The target was a DNA polymerase beta domain protein region from Pyrodictiaceae, with this sequence: MVDKIDVLMAKWFYELRDTWREAARIVARAAKRLYPDARVYLIGSVAEGTFTATSDLDILVVLPRDPDPRERLEAKTRILLTAFDEGLPLHYPVDLHVVGPKGFERYKRHAKRMIPLDH

The starting design was an 81-residue minibinder: MDFSEELIKEVERIKEKAKKSKNPKRKKLIKLLDEILELVREINEIHEKGTKSNSPYDKFYKKKEKRALRKLEAIEFALNQ

The predicted pose of the binder on its target:
């Protein structure tokens, strides 16, 4: 069991290190297909180059208007399920942050790095 | 000790709902639920080894559980559409 957890942690770290660019591309493409006016950014420890085995791939999706909680959950759900259909592994450690203009301002003030994924 | 028993029950509840659903994606959603069950059982197995210590692996377990819960939330939302 201890041996198994060490192997899993190493597997997750190297998977993230080796595949995060393709995973981010899949998610961003799903987001843009579903919400053409959205802006999409990579944020968090992967964007900063400081990720560990426990890090998420943090993707920020900025809708043109502020979503209410139902709209936010709907967007996360649609994007996630579409990403799975397009090849994102189910176990992949993605964390979707869906916001509108007000939420985007908060992220801009606090994020160390935001890398555009939507061109 | 068995944090995942409630989660397993919730996944199975949603799976039974999906089996009775007319949602055109129900078969895909059921497959995702089965994959979540496999992940949750793996988490259970590992978590039992680590729950009695302030292990550096506690964060890893919590992350896997949180990820499973997020996926479960998405699946249930999709079924309700």
């Amino acid at each position: 069991m201890v041996d198994k957890i060490d192997v899993l942690m190493a597997k997750w770290f190297y998977e993230l290190r080796d595949t995060w660019r393709e995973a981010a591309r899949i998610v961003a493409r799903a987001a843009k297909r579903l919400y053409p006016d959205a802006r999409v950014y990579l944020i968090g420890s992967v964007a900063e180059g400081t990720f560990t085995a426990t890090s998420d791939l943090d993707i920020l999706v900025v809708l043109p208007r502020d979503p209410d909680p139902r709209e936010r959950l709907e967007a996360k759900t649609r994007i996630l399920l579409t990403a799975f259909d397009e090849g994102l592994p189910l176990h992949y450690p993605v964390d979707l942050h869906v916001v509108g203009p007000k939420g985007f301002e908060r992220y801009k003030r606090h994020a160390k790095r935001m890398i555009p994924l939507d061109h | 000790m068995d944090f995942s028993e409630e989660l397993i029950k919730e996944v199975e509840r949603i799976k039974e709902k999906a089996k009775k659903s007319k949602n055109p994606k129900r078969k895909k959603l059921i497959k995702l639920l089965d994959e979540i069950l496999e992940l949750v059982r793996e988490i259970n197995e590992i978590h039992e080894k680590g729950t009695k210590s302030n292990s550096p692996y506690d964060k890893f377990y919590k992350k896997k559980e949180k990820r499973a819960l997020r996926k479960l939330e998405a699946i249930e939302f999709a079924l309700n559409q």

The site on the target included a helix bearing Ile5, Leu8, Met9 and Trp12, and a helical stretch from Arg70 to Asp85. It also took in the loop around Thr54 and Asp56, the loop from Pro89 to Pro93, and the strand residues Val94 and Asp95. The binder faced it with its second and third helices. All structures and outcomes here were computed, and no affinity was measured. Each variant was compared with the parent sequence, meaning the best design up to that point.

The first variant combined F60L and R67Y in the binder's third helix. Phe60 had rested on target Ile5, Leu8, Met9 and Trp12, while Arg67 had paired with target Asp56, hydrogen-bonded to the Ser55 backbone and touched Pro93. The pair was predicted to be harmless but no improvement, and was not kept. The binder shifted: Leu60 met target Trp12 and Phe13, and Tyr67 hydrogen-bonded to Asp56 and lay against Pro93 and Val94. New contacts from the second helix may have offset those lost at target Ile5 and Asp6.

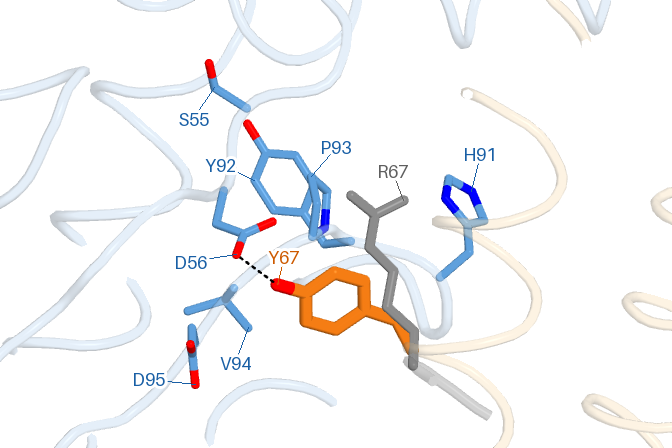
R67Y is shown near target Ser55, Asp56 and Pro93, with the old side chain gray, the new one orange and target residues blue. Dashes in these pictures mark polar contacts in a single prediction; the text follows the consensus of the predictions, so the two can differ.

Next came K63M with F77L. Binder Lys63 had touched target Thr54 and formed a salt bridge with Asp56, and binder Phe77 had covered target Arg70, Leu73, Glu74 and Thr77. The variant scored far below the parent, and no reliable complex emerged. Losing the charge, the broad aromatic face, or both could have been responsible.

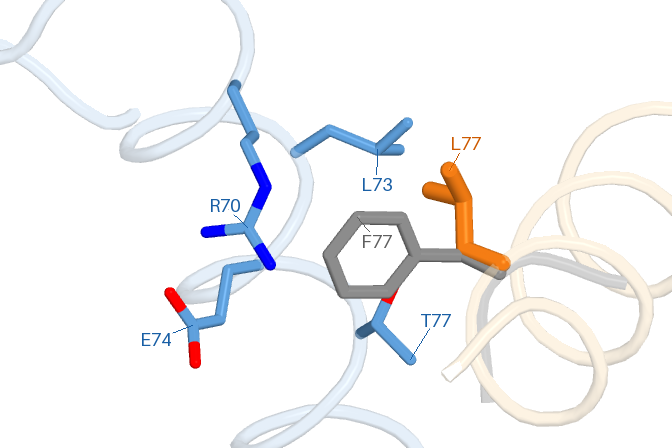
F77L is shown by target Arg70, Leu73, Glu74 and Thr77, with the variant laid onto the earlier design's pose.

R67I, on its own, replaced the binder arginine that reached target Ser55, Asp56 and Pro93. Predicted binding was stronger, and this became the parent. Ile67 kept only the Pro93 contact, while binder Lys71 gained a hydrogen bond to the backbone of target Tyr92. A compact hydrophobic group probably suited the proline ring, and Asp56 still had other basic partners.

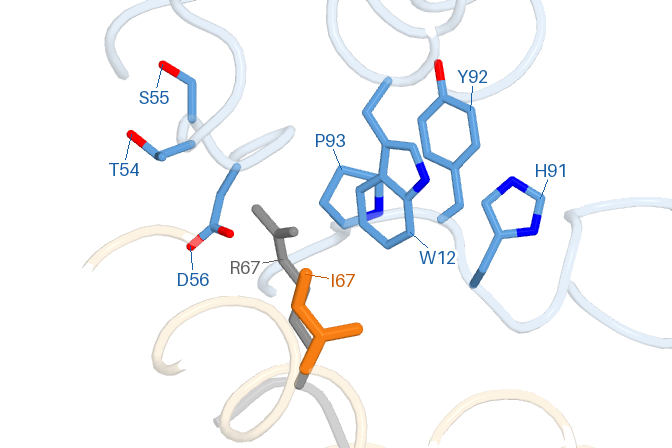
R67I is shown among target residues including Asp56, Tyr92 and Pro93.

L39A and R70K followed. Leu39, in the binder's second helix, had leaned on target His91, and binder Arg70 had bridged target Asp56 and Asp95. Together they were predicted to be harmful. Ala39 made no lasting contact, Lys70 paired only with Asp95, and the new bond to target Tyr92 disappeared. Either shortened side chain might have loosened the fit.

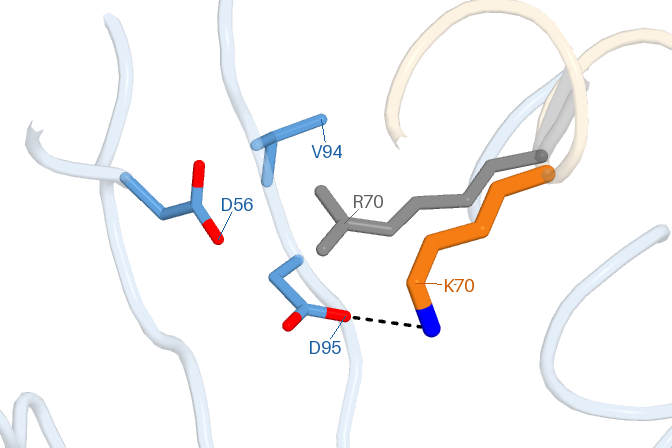
R70K is shown with target Asp56, Val94 and Asp95.

E35R and F77E changed a binder glutamate that grazed target Leu90 and the phenylalanine lying over target Leu73 and Thr77. Predicted binding was much weaker, with no dependable placement of the binder. A carboxylate would be a poor cover for that patch, especially beside target Glu74, although E35R could also have contributed.

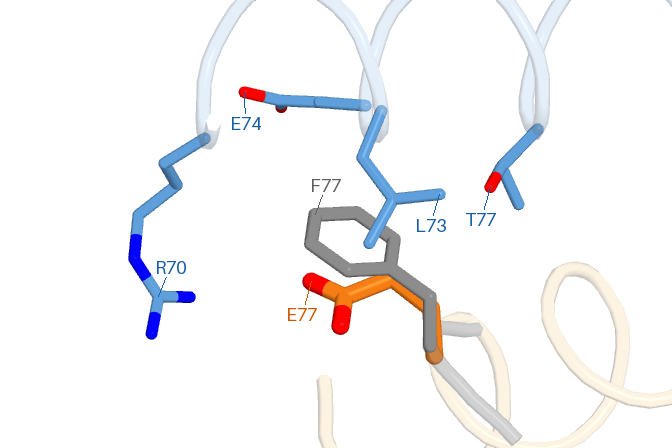
F77E is shown with target Arg70, Leu73, Glu74 and Thr77.

Y61F removed the hydroxyl from a binder ring that sat against target Ile5. It was predicted to be tolerated, with no gain, so the parent stood. Phe61 made the same contact, suggesting that the hydroxyl added little.

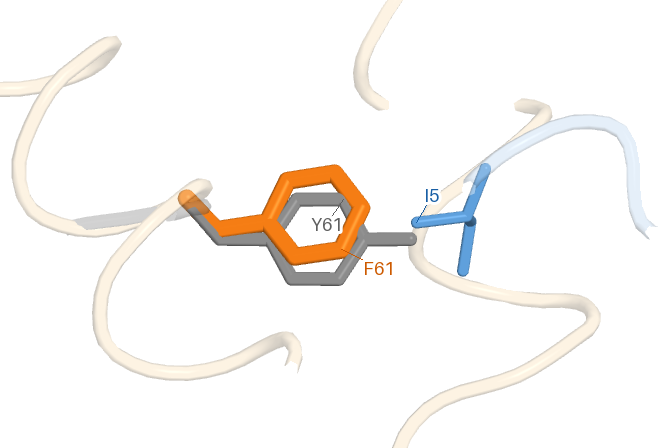
Y61F is shown beside target Ile5.

L29H and I75T put polar groups in place of binder side chains that only brushed target Leu81. This variant scored well below the parent and could not be placed with confidence. Such light contacts do not explain the loss, though the original residues may have helped hold the binder's helices together.

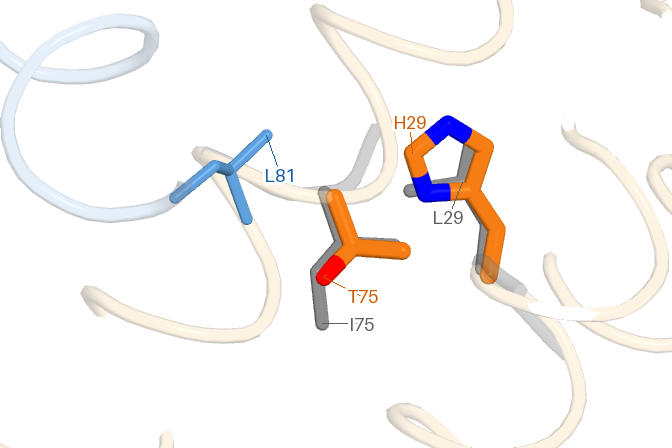
L29H and I75T are shown near target Leu81.

L32V was paired with A78T. Binder Leu32 had skimmed target Leu81 and Leu90, and binder Ala78 had skimmed Thr77 and Leu81. The combination was predicted to be severely damaging, again leaving the complex uncertain. Both new residues branch at the beta carbon, which can strain a helix or alter its packing, but neither was tested alone.

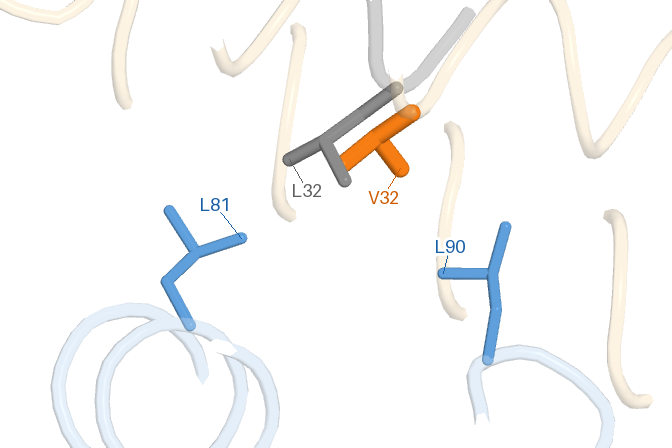
L32V is shown near target Leu81 and Leu90.

K64R and A74V altered the third helix, where binder Lys64 had lain against target Trp12 and binder Ala74 against target Thr77. The variant scored above the parent, and both mutations were carried forward. Arg64 stayed on Trp12 and added a hydrogen bond to the backbone of target His91, while Val74 extended its contact to target Leu80. The extra polar anchor and the fuller hydrophobic packing were both plausible sources of the gain.

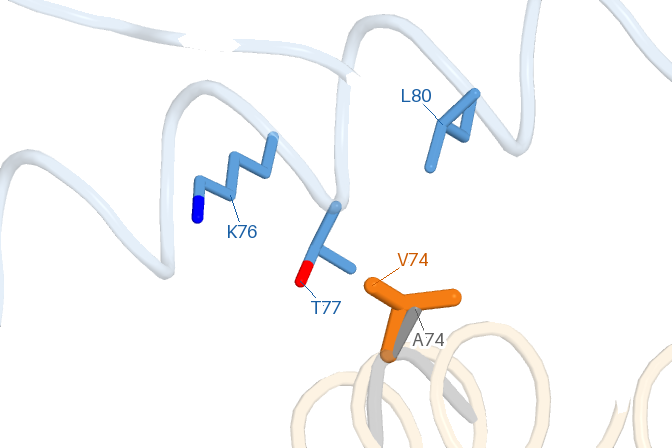
A74V is shown with target Lys76, Thr77 and Leu80.

K63N and V74Y then replaced the binder lysine at target Thr54 and Asp56 and the new valine at target Thr77 and Leu80. Predicted binding was weaker. Asn63 hydrogen-bonded to the Thr54 backbone but lost the salt bridge, which binder Lys66 took up. Tyr74 spread onto target Leu73 and Lys76 as well. Wider contact did not bring a better result, perhaps because the ring was too bulky or because Lys63 was missed.

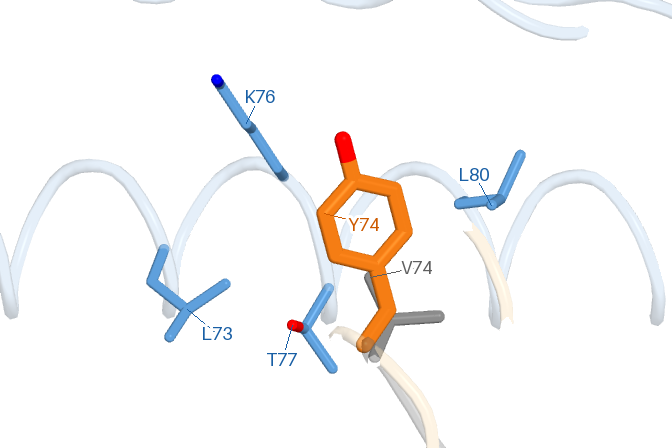
V74Y is shown with target Leu73, Lys76, Thr77 and Leu80.

E73R and F77D involved binder Glu73, which touched target Leu73, and binder Phe77, which lay over that leucine and its neighbors. They were predicted to be very harmful, and no trustworthy complex was obtained. A short acid probably could not replace the ring's packing, though the charge reversal at position 73 was a confounding change.

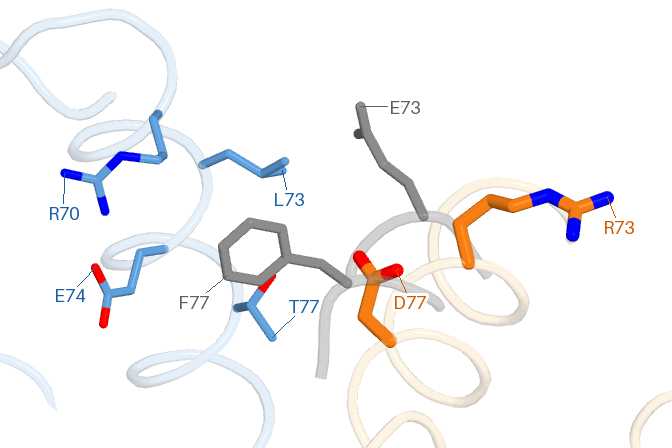
F77D and E73R are shown with target Arg70, Leu73, Glu74 and Thr77.

K63R exchanged one positive side chain for another where the binder met target Thr54 and Asp56. It scored below the parent. Arg63 retained the salt bridge and hydrogen-bonded to the Thr54 backbone, but no longer packed against that residue. Charge alone was apparently insufficient, and the slimmer lysine may have fitted the loop better.

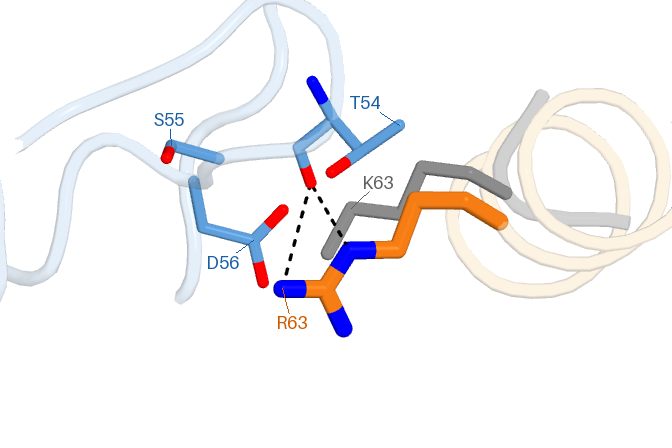
K63R is shown with target Thr54, Ser55 and Asp56.

L32F and Y61W enlarged binder Leu32, in glancing contact with target Leu81, Phe84 and Leu90, and binder Tyr61, on target Ile5. Predicted binding was far weaker, and the binder found no convincing position. One or both larger rings may have crowded the interface or the binder's own core.

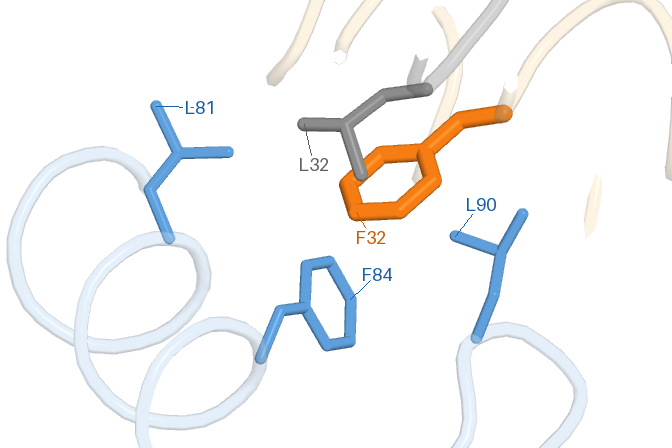
L32F is shown near target Leu81, Phe84 and Leu90.

L39I came with R70D, changing the binder leucine on target His91 and the binder arginine between target Asp56 and Asp95. The variant scored about level with the parent and was not adopted. Ile39 stayed on His91, and Asp70 sat close to the like charge of Asp95. Binder Lys66 formed a salt bridge to Asp95, possibly compensating for the expected repulsion. The arginine's salt bridges were therefore dispensable in this combination.

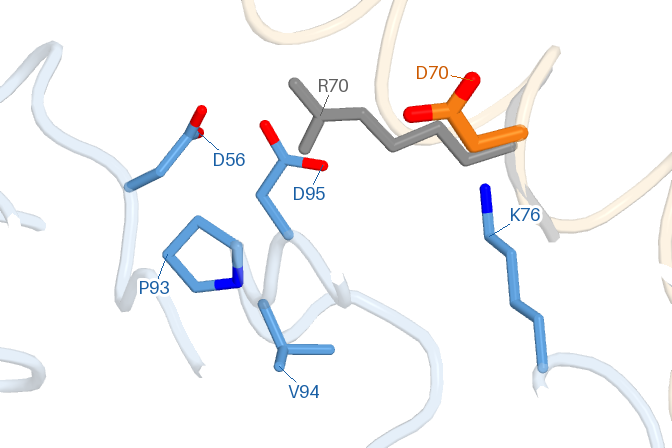
R70D is shown with target residues including Asp56, Lys76 and Asp95.

L39I appeared again with E35S, at binder positions that had respectively touched target His91 and grazed Leu90. This pairing was predicted to be highly damaging. Ser35 contacted Leu90, but Ile39 had no steady partner. Binder Ile36 left target Leu90, Arg64 lost its bond to His91, and Lys71 left Phe84. Since L39I had been tolerated in other company, E35S or the combination may have unsettled this region, despite new contacts from binder Leu32.

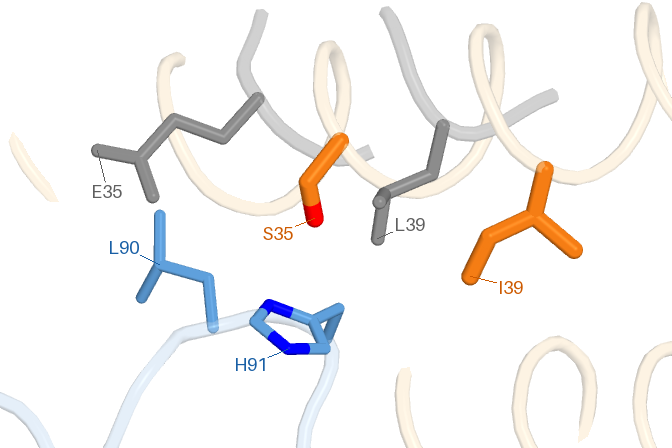
L39I and E35S are shown with target Leu90 and His91.

F60E alone put an acid in place of the binder ring nestled among target Leu8, Met9, Trp12 and Thr54. It scored far below the parent. Glu60 reached only Met9 and Trp12, and binder Tyr61 lost its hold on target Ile5. The likely cost was placing a charge against a largely hydrophobic surface, where leucine had been accepted in the first variant.

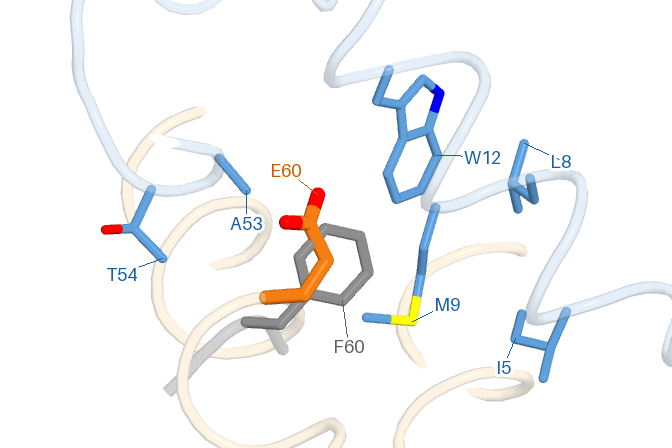
F60E is shown among target residues including Leu8, Met9, Trp12 and Thr54.

K28R and Q81W changed binder Lys28, paired with target Asp85, and the binder's terminal Gln81, hydrogen-bonded to target Arg70. Predicted binding was much weaker. Arg28 preserved the salt bridge and added a bond to the backbone of target Leu81, whereas Trp81 gave up the Arg70 bond and only brushed target Glu74 and Arg78. That lost bond and a poorly buried ring were possible causes, but K28R could not be cleared.

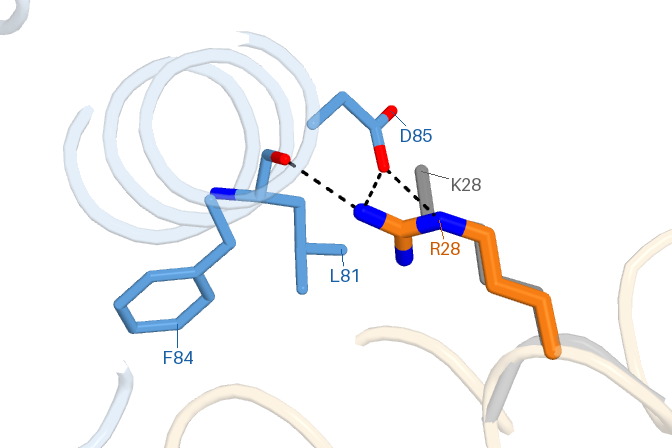
K28R is shown with target Leu81, Phe84 and Asp85.

F60S and F77M removed the binder's aromatic rings from both the target's Met9 and Trp12 patch and its Leu73 and Thr77 patch. The pair was predicted to be strongly harmful and gave no credible complex. Serine was probably too small and polar for the first surface, and methionine may have been too flexible for the second.

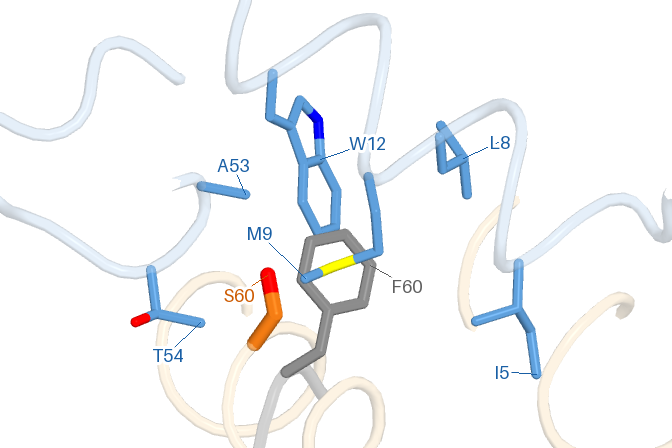
F60S is shown among target residues including Ile5, Leu8, Met9 and Trp12.

I36L and L39V adjusted the second helix, where binder Ile36 had rested on target Leu90 and binder Leu39 on target His91. They were predicted to be advantageous and were kept. Leu36 touched Leu90 only lightly, Val39 remained on His91, and binder Leu32 settled against target Phe84. The helix may have seated better, though neither mutation could be credited separately.

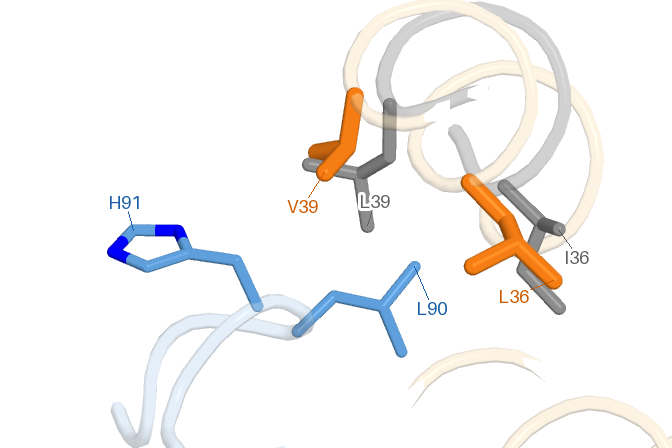
L39V and I36L are shown with target Leu90 and His91.

That variant was the best overall, scoring far above the starting design with a confidently predicted interface. It carried I36L, L39V, K64R, R67I and A74V: MDFSEELIKEVERIKEKAKKSKNPKRKKLIKLLDELLEVVREINEIHEKGTKSNSPYDKFYKKREKIALRKLEVIEFALNQ

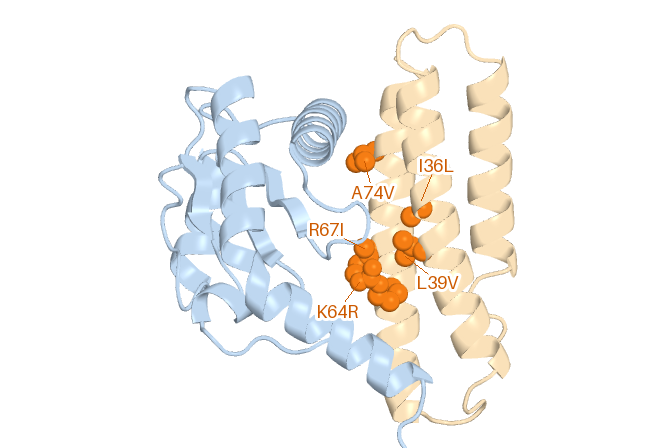
The final complex is shown with the target pale blue, the binder pale orange and the side chains that differ from the start as orange spheres.

The predictions favored a binder that covered both of the target's helical patches with large hydrophobic side chains. Binder Phe60, flanked by Tyr57 and Tyr61, covered the surface from target Ile5 to Trp12, and phenylalanine served equally at position 61. Binder Phe77 covered target Leu73 and Thr77, and every variant replacing it fared badly, although each carried a second mutation.

Between these patches, the predictions favored modest aliphatic residues: Ile67 on target Pro93, Val74 on Thr77 and Leu80, Val39 on His91, and Leu32 on Phe84, with leucine at position 36. Lysine was preferred at binder position 63, facing target Thr54 and Asp56, while binder Arg64 and Lys71 bonded to the backbone from target Leu90 to Tyr92. Only R67I was shown to help by itself.

The changes to avoid were an acid at binder position 60 and arginine at 63 and, less certainly, loss of the ring at 77, added bulk at 32, 61, 74 or 81, and polar replacements for lightly contacting hydrophobic residues. Extra hydrogen bonds and salt bridges were no guarantee of stronger predicted binding.